Binder variants against C-X-C motif chemokine 3-like

The target was C-X-C motif chemokine 3-like, from Chondrichthyes.

Target sequence: MNCKLQIATLLALILVCAHFPEASAVPRCLCLNFIERVPKKFVKDFLIIPKSSHCTKTQIILTISKGSRVMEACLNSELDQGMELITCWNRINHDIGRKEECIRPRRTRTPK

Starting binder: NMGIEIQLRMIEIFKKKFEAQLRELQDRLADTNRKIKEVGESPIGDNLRKRRAKIERAMAAVEMKLEFLEILKKILEKIEEEEKNN

Backbone model:
């Protein structure tokens, strides 16, 4: 009787412990695929998630609207458009009310 | 009993492993919740809200494993106590 119960508990332990690494089932980074560039006229919003102990790359999530379609995409943070957006976001001290300045920056002056 | 002692040792080892996973998931949840608060209900936060749901499901699974390990521990301790009193 007790021998069968000990075998049953051992099998239960093996099943529970062998194959559910739950923390690794959630990707550490939100962004798995990246776009290199998008025309600014289609960009409606952005979210910049800085590096952390969980994800070692800066993530840029864009809300893109073309016609009636709205979608989200991850922008490469290591290319020109992504780097400009991060620089601008830091310059405005992460002020949500000023995001439009980073999406459509004004030129510093009009050429003559 | 050697078989029971080995199983109790396995339970303690895996309990600590799952508790570490739970702490990591709690940290990730806190970070995700802070970002969700910044974006509110806007569509830009849809990926964050989906991530929150994934984290919460993973935490529930880890908590279930911890509860199951505690049940197994009690069964083994009861068997051990009955053998001691035979």

All structures, and all judgments of whether an edit strengthened, weakened or preserved binding, were computed rather than measured.

Step 1. When N47M was modeled, the complex with the target was stabilized. In the binder's second helix, N47 had hydrogen-bonded to target E72, whereas M47 rested against target I61. Binder R28 and K35 also gained contacts, while Q7 lost one with target L13. A flexible nonpolar chain may have suited the surface around I61 better than a short amide. This variant became the incumbent.

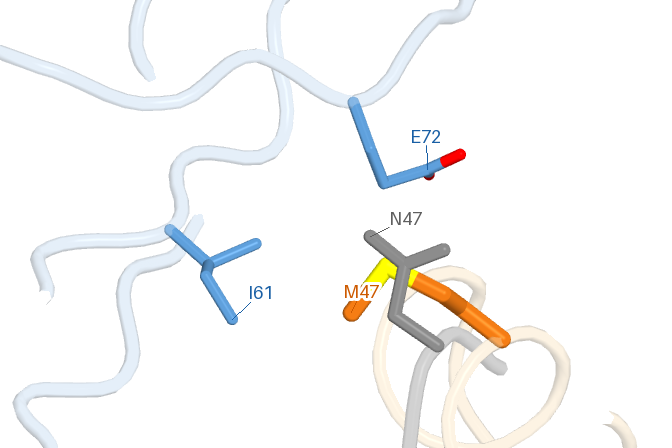
N47M beside target I61 and E72, with the old side chain in gray, the new one in orange and target residues in blue. Dashes in these pictures mark polar contacts in a single prediction; a bond that most other predictions lack is treated as absent in the text.

Step 2. R28M with D31E made the binder stick more tightly in the prediction. In the first helix, binder R28 had hydrogen-bonded to the backbone of target V26 and P27, but its positive charge lay close to that of target R28. M28 gave up those bonds and packed against target V26, R28 and H54. Binder E31 kept the hydrogen bond that D31 had made to target H54 and added packing on that residue and target I49. Relief of repulsion and longer reach were both plausible causes, and could not be separated. Both edits were carried forward.

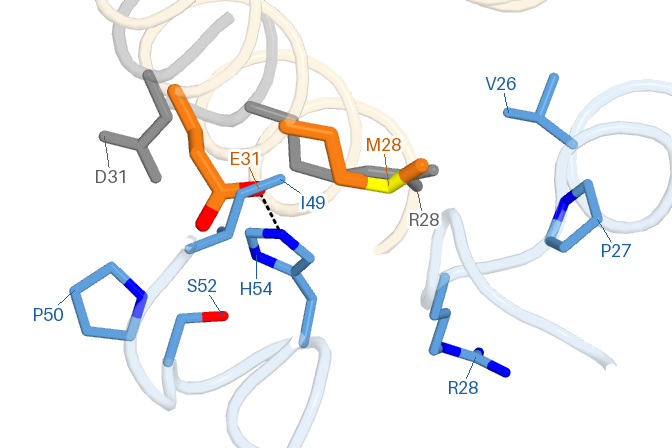
R28M and D31E with target residues including V26, P27, R28, I49 and H54.

Step 3. With L72M, recognition of the target was expected to continue essentially unaltered. In the second helix, L72 had touched target T9, A12 and L13, and methionine kept T9 and L13. One nonpolar chain apparently stood in for another along this target helix. The incumbent was retained.

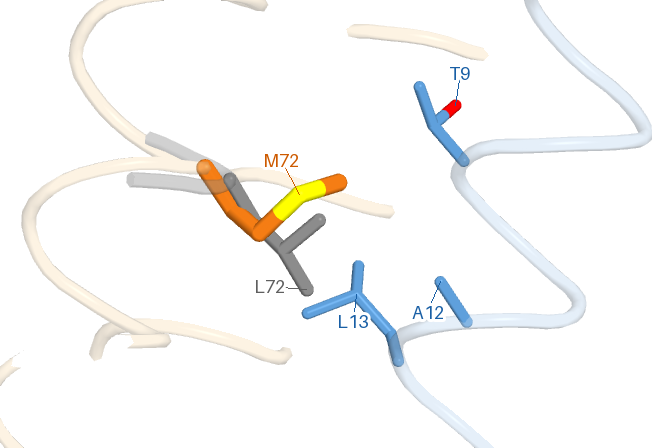
L72M beside target T9, A12 and L13.

Step 4. When L25I was modeled, the stability of the complex was largely unaffected. Neither side chain at this first-helix position made a lasting contact with the target, which probably explained the indifference. The edit was not kept.

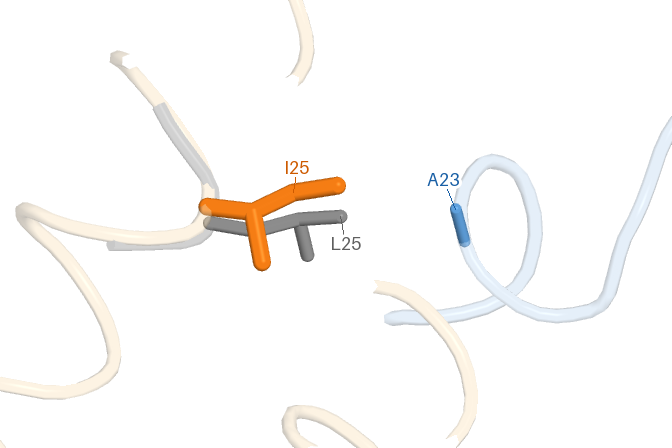
L25I shown with target A23.

Step 5. L25V with L76K left the binder predicted to stick about as before. Position 25 again had no consistent partner. In the second helix, K76 preserved the packing of L76 on target T9 and added a hydrogen bond to it, while binder Q7 lost its contacts with target T9 and the Q6 backbone. Gain and loss may have canceled, and the incumbent stood.

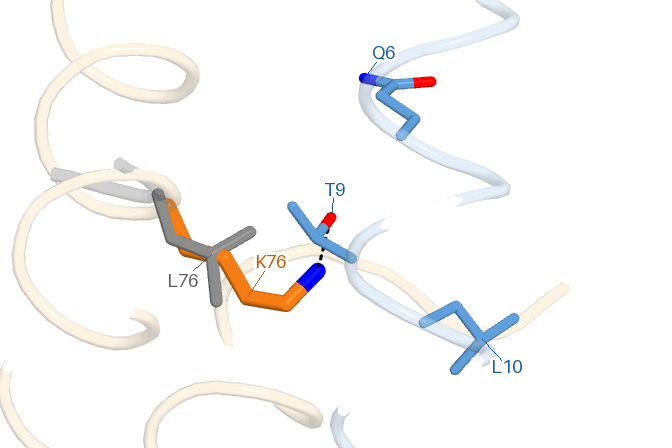
L76K with target Q6, T9 and L10.

Step 6. After I79L, computed recognition of the target was much the same. Near the end of the second helix, I79 had lain against target N2 and L5. Leucine kept L5 and exchanged N2 for target M1, seemingly an even trade between side chains of equal size. The edit was set aside.

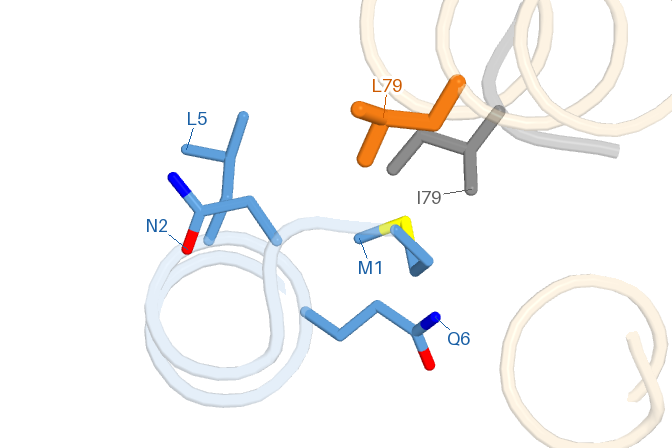
I79L with target M1, N2, L5 and Q6.

Step 7. When I11F and K35G were modeled together in the first helix, the complex was stabilized. Binder I11 had packed against target L13, but F11 found no regular partner. Binder K35 had touched target L47 and I49 and hydrogen-bonded to the I48 backbone, whereas G35 only grazed L47. Binder L72 also lost target T9. These losses did not explain the improvement, and neither edit could be credited alone. Both entered the incumbent.

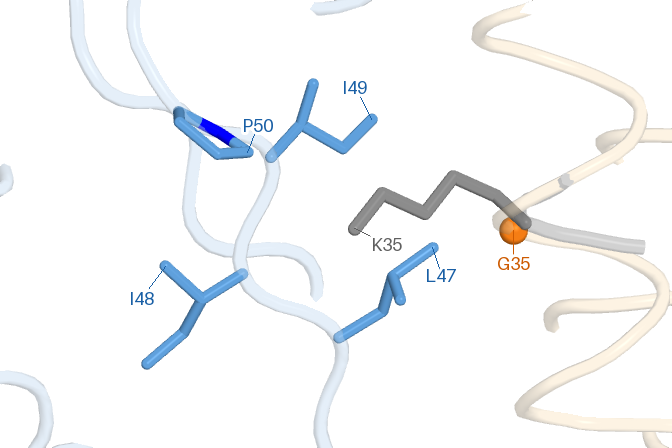
K35G beside target L47, I48, I49 and P50.

Step 8. E83I with N86S made no appreciable difference to how tightly the binder was predicted to stick. Position 83, late in the second helix, only brushed the target's N-terminal residues with either side chain. At the binder's tip, N86 had touched target M1, a contact that serine lost, while binder Q21 gained one with target F20. This end of the binder appeared to contribute little. Neither edit was kept.

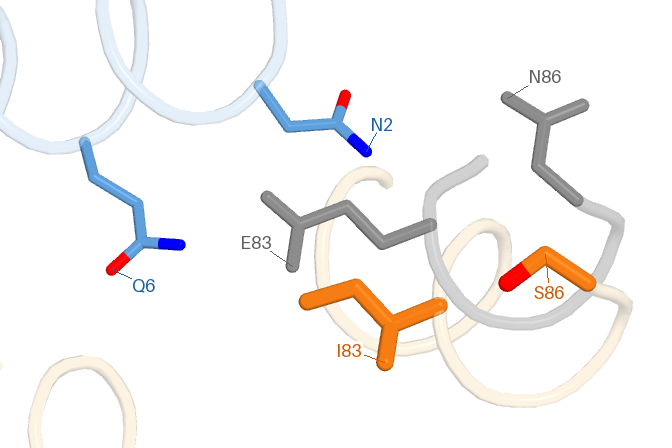
E83I and N86S with target N2 and Q6, the old binder overlaid on the new pose.

Step 9. With F11W and M47K, recognition was expected to remain about level. W11 reached target L13, which F11 had not held. Binder M47 had packed against target L30, I61 and E72; lysine lost I61, kept the other two and formed a salt bridge with E72. Its long aliphatic stem and charge pairing may have substituted for methionine, though W11 and contact shifts elsewhere clouded that reading. The incumbent was unchanged.

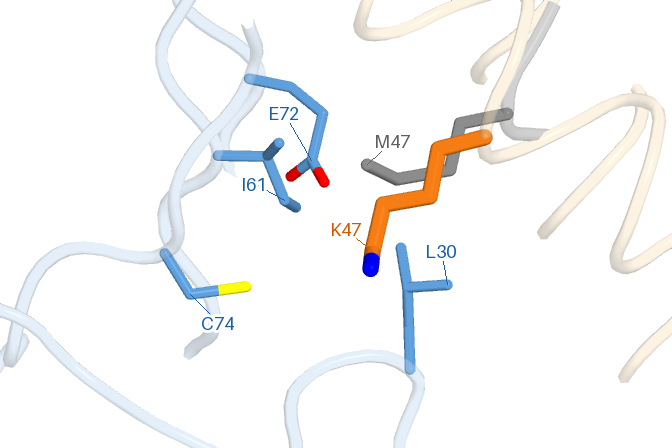
M47K with target L30, I61, E72 and C74.

Step 10. Modeling E24Q with E83Y left the complex about as stable as before. In the first helix, Q24 replaced the salt bridge from E24 to target R28 with a hydrogen bond and still lay against target R28 and H54. Y83, like E83, scarcely met the target. A neutral polar partner for target R28 seemed sufficient, but neither edit was adopted.

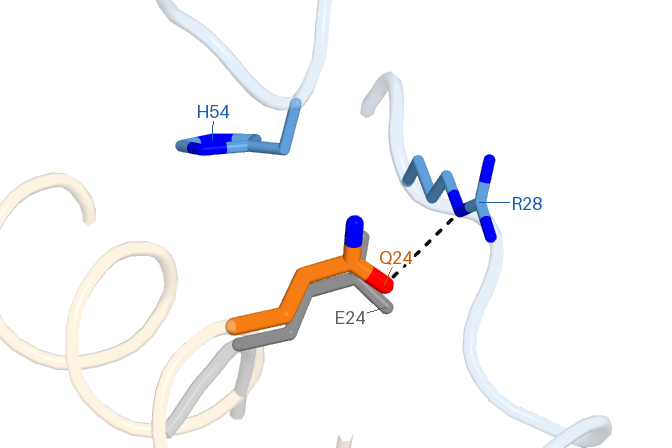
E24Q beside target R28 and H54.

Step 11. I44W with E83W made the binder stick far less tightly in the prediction. Early in the second helix, I44 had sat on the target strand residues D45, F46, L47 and I61. Tryptophan lost D45 and F46 and spread toward target L62, T63 and E72. The salt bridge from binder E38 to target K99 disappeared, as did packing of binder P43 on target T63 and binder M28 on target R28. W83 made no lasting contact. Since position 83 had tolerated other replacements, excess bulk at 44 was the likelier cause, although it was not tested alone. Both edits were dropped.

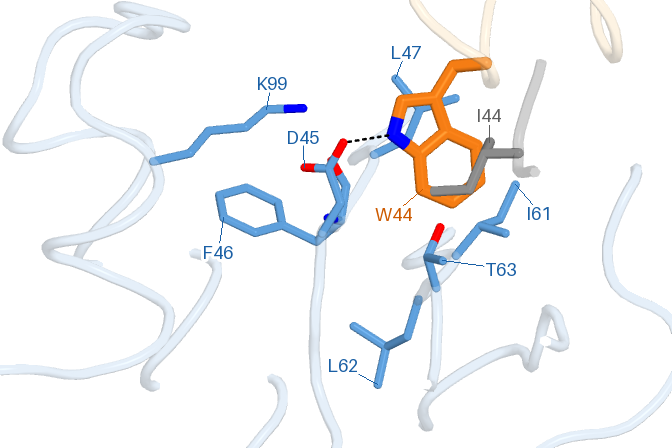
I44W with target D45, F46, L47, I61, L62, T63 and K99.

Step 12. Given E24R and K65G, predicted recognition hardly changed. R24 still packed against target R28, but placed a like charge where the salt bridge had been. In the second helix, K65 had only skimmed target F20 and A23, so glycine removed little. New contacts from binder Q21 to target F20 and the S24 backbone may have compensated, or the salt bridge may have mattered little. The incumbent remained.

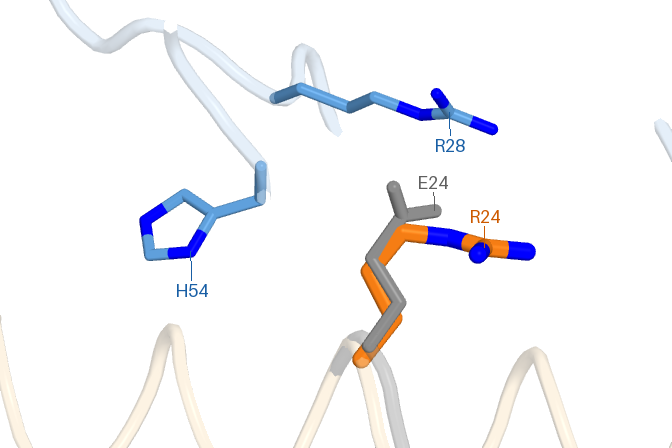
E24R beside target R28 and H54.

Step 13. When M47L and L72W were modeled, the complex was neither clearly stabilized nor destabilized. Binder L47 kept only target L30 of methionine's partners. Binder L72 had touched target A12, whereas W72 lay against target T9 and L13 and hydrogen-bonded to the T9 backbone. A loss at one site may have offset a gain at the other. Neither edit was carried forward.

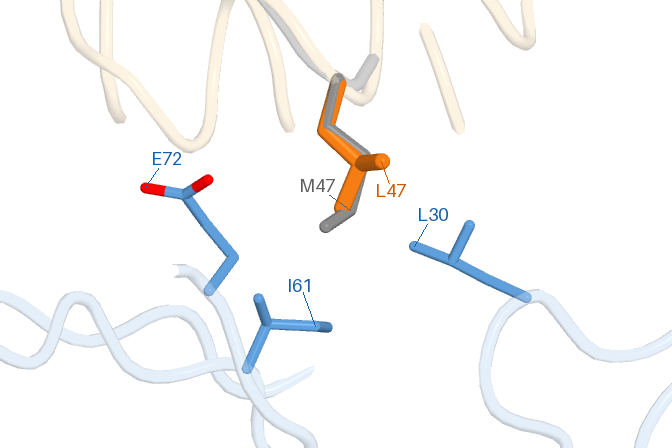
M47L with target L30, I61 and E72.

Step 14. A61L with L72F left the binder's predicted grip much as it had been. In the second helix, L61 reached target E22 and A23, where alanine had made no regular contact. F72 kept target A12 and added L13 and V16. The contacts did not explain why this extra packing brought no benefit. The incumbent stood.

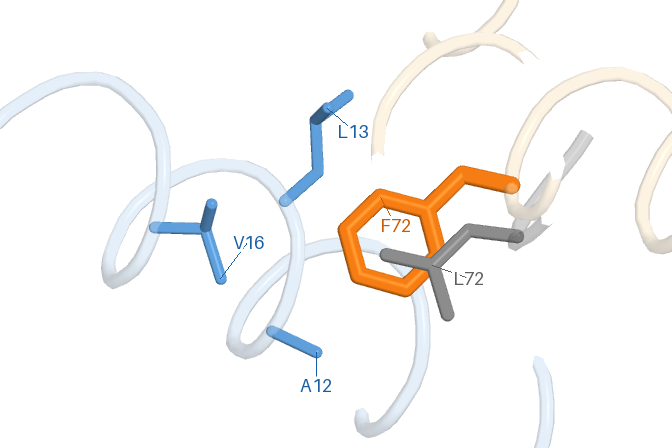
L72F beside target A12, L13 and V16.

Step 15. With P43I and I44Y, recognition was predicted to deteriorate sharply. Binder P43 had rested on target T63 and E72, next to I44 on the target strands. The variant could not be placed reliably on the target, so no new contacts could be assigned. A large aromatic residue at 44 may again have fitted poorly, though removing proline could also have altered the start of the second helix. Both edits were rejected.

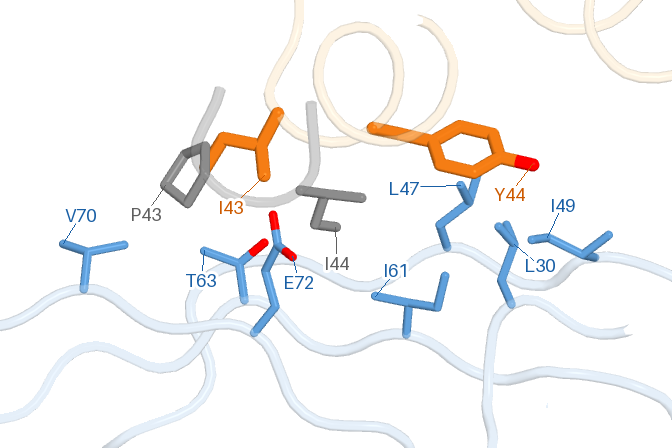
P43I and I44Y with target residues including L47, I61, T63 and E72.

Step 16. When F18Y was modeled, the complex was about equally stable. In the first helix, F18 had packed against target V16, whereas tyrosine only grazed target C17. Binder I75 gained a contact with target L5, which may have balanced the loss. The edit was not kept.

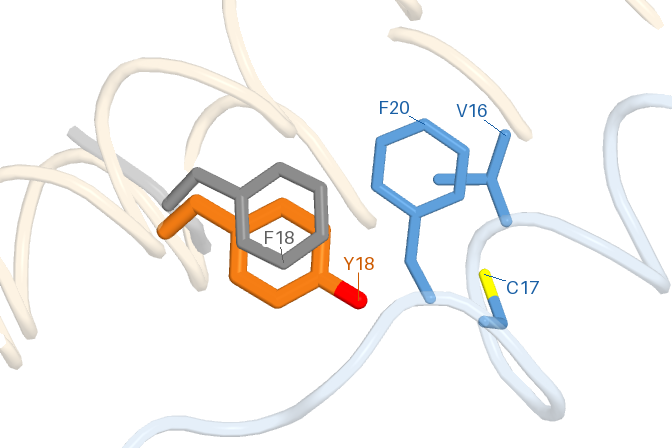
F18Y with target V16, C17 and F20.

The best design overall was the incumbent from step 7, carrying I11F, R28M, D31E, K35G and N47M. Its predicted binding was far better than that of the starting binder, and its interface was modeled with confidence.

Final binder: NMGIEIQLRMFEIFKKKFEAQLRELQDMLAETNRGIKEVGESPIGDMLRKRRAKIERAMAAVEMKLEFLEILKKILEKIEEEEKNN

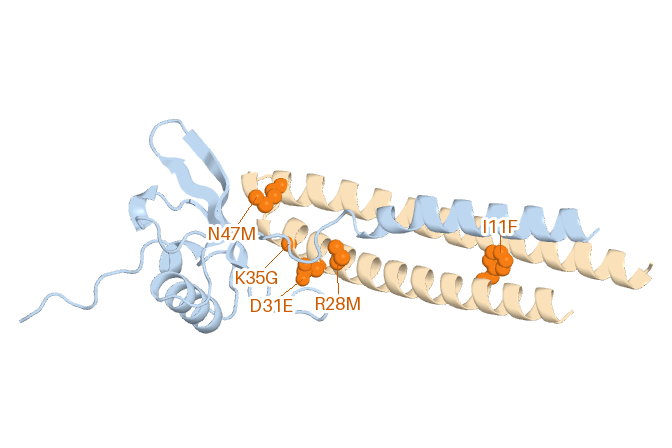
The whole final complex, with the target in pale blue, the binder in pale orange and side chains that differ from the start as orange spheres.

The predictions favored a closely fitting nonpolar patch against the target's strands. Binder V39, I44 and L48 gathered on target L47, with binder P43 and M47 alongside. Position 47 did better with methionine than asparagine, and lysine or leucine was tolerated there in paired edits. Polar contacts bordered this patch: binder E38 paired with target K99, and binder R51 hydrogen-bonded to the backbone of target P27 and R28, though neither binder residue was varied.

Near target R28 and H54, the models favored uncharged methionine at binder position 28 together with glutamate at 31. They also favored F11 with G35, for reasons the contacts left open. Along the target's N-terminal helix, binder positions 18, 72, 76 and 79 accepted substitutions without predicted gain, and neither the charge at 24 nor the binder's C-terminal end appeared decisive. What the predictions most clearly disfavored were variants with a large aromatic side chain at 44, which argued for keeping isoleucine there and proline beside it.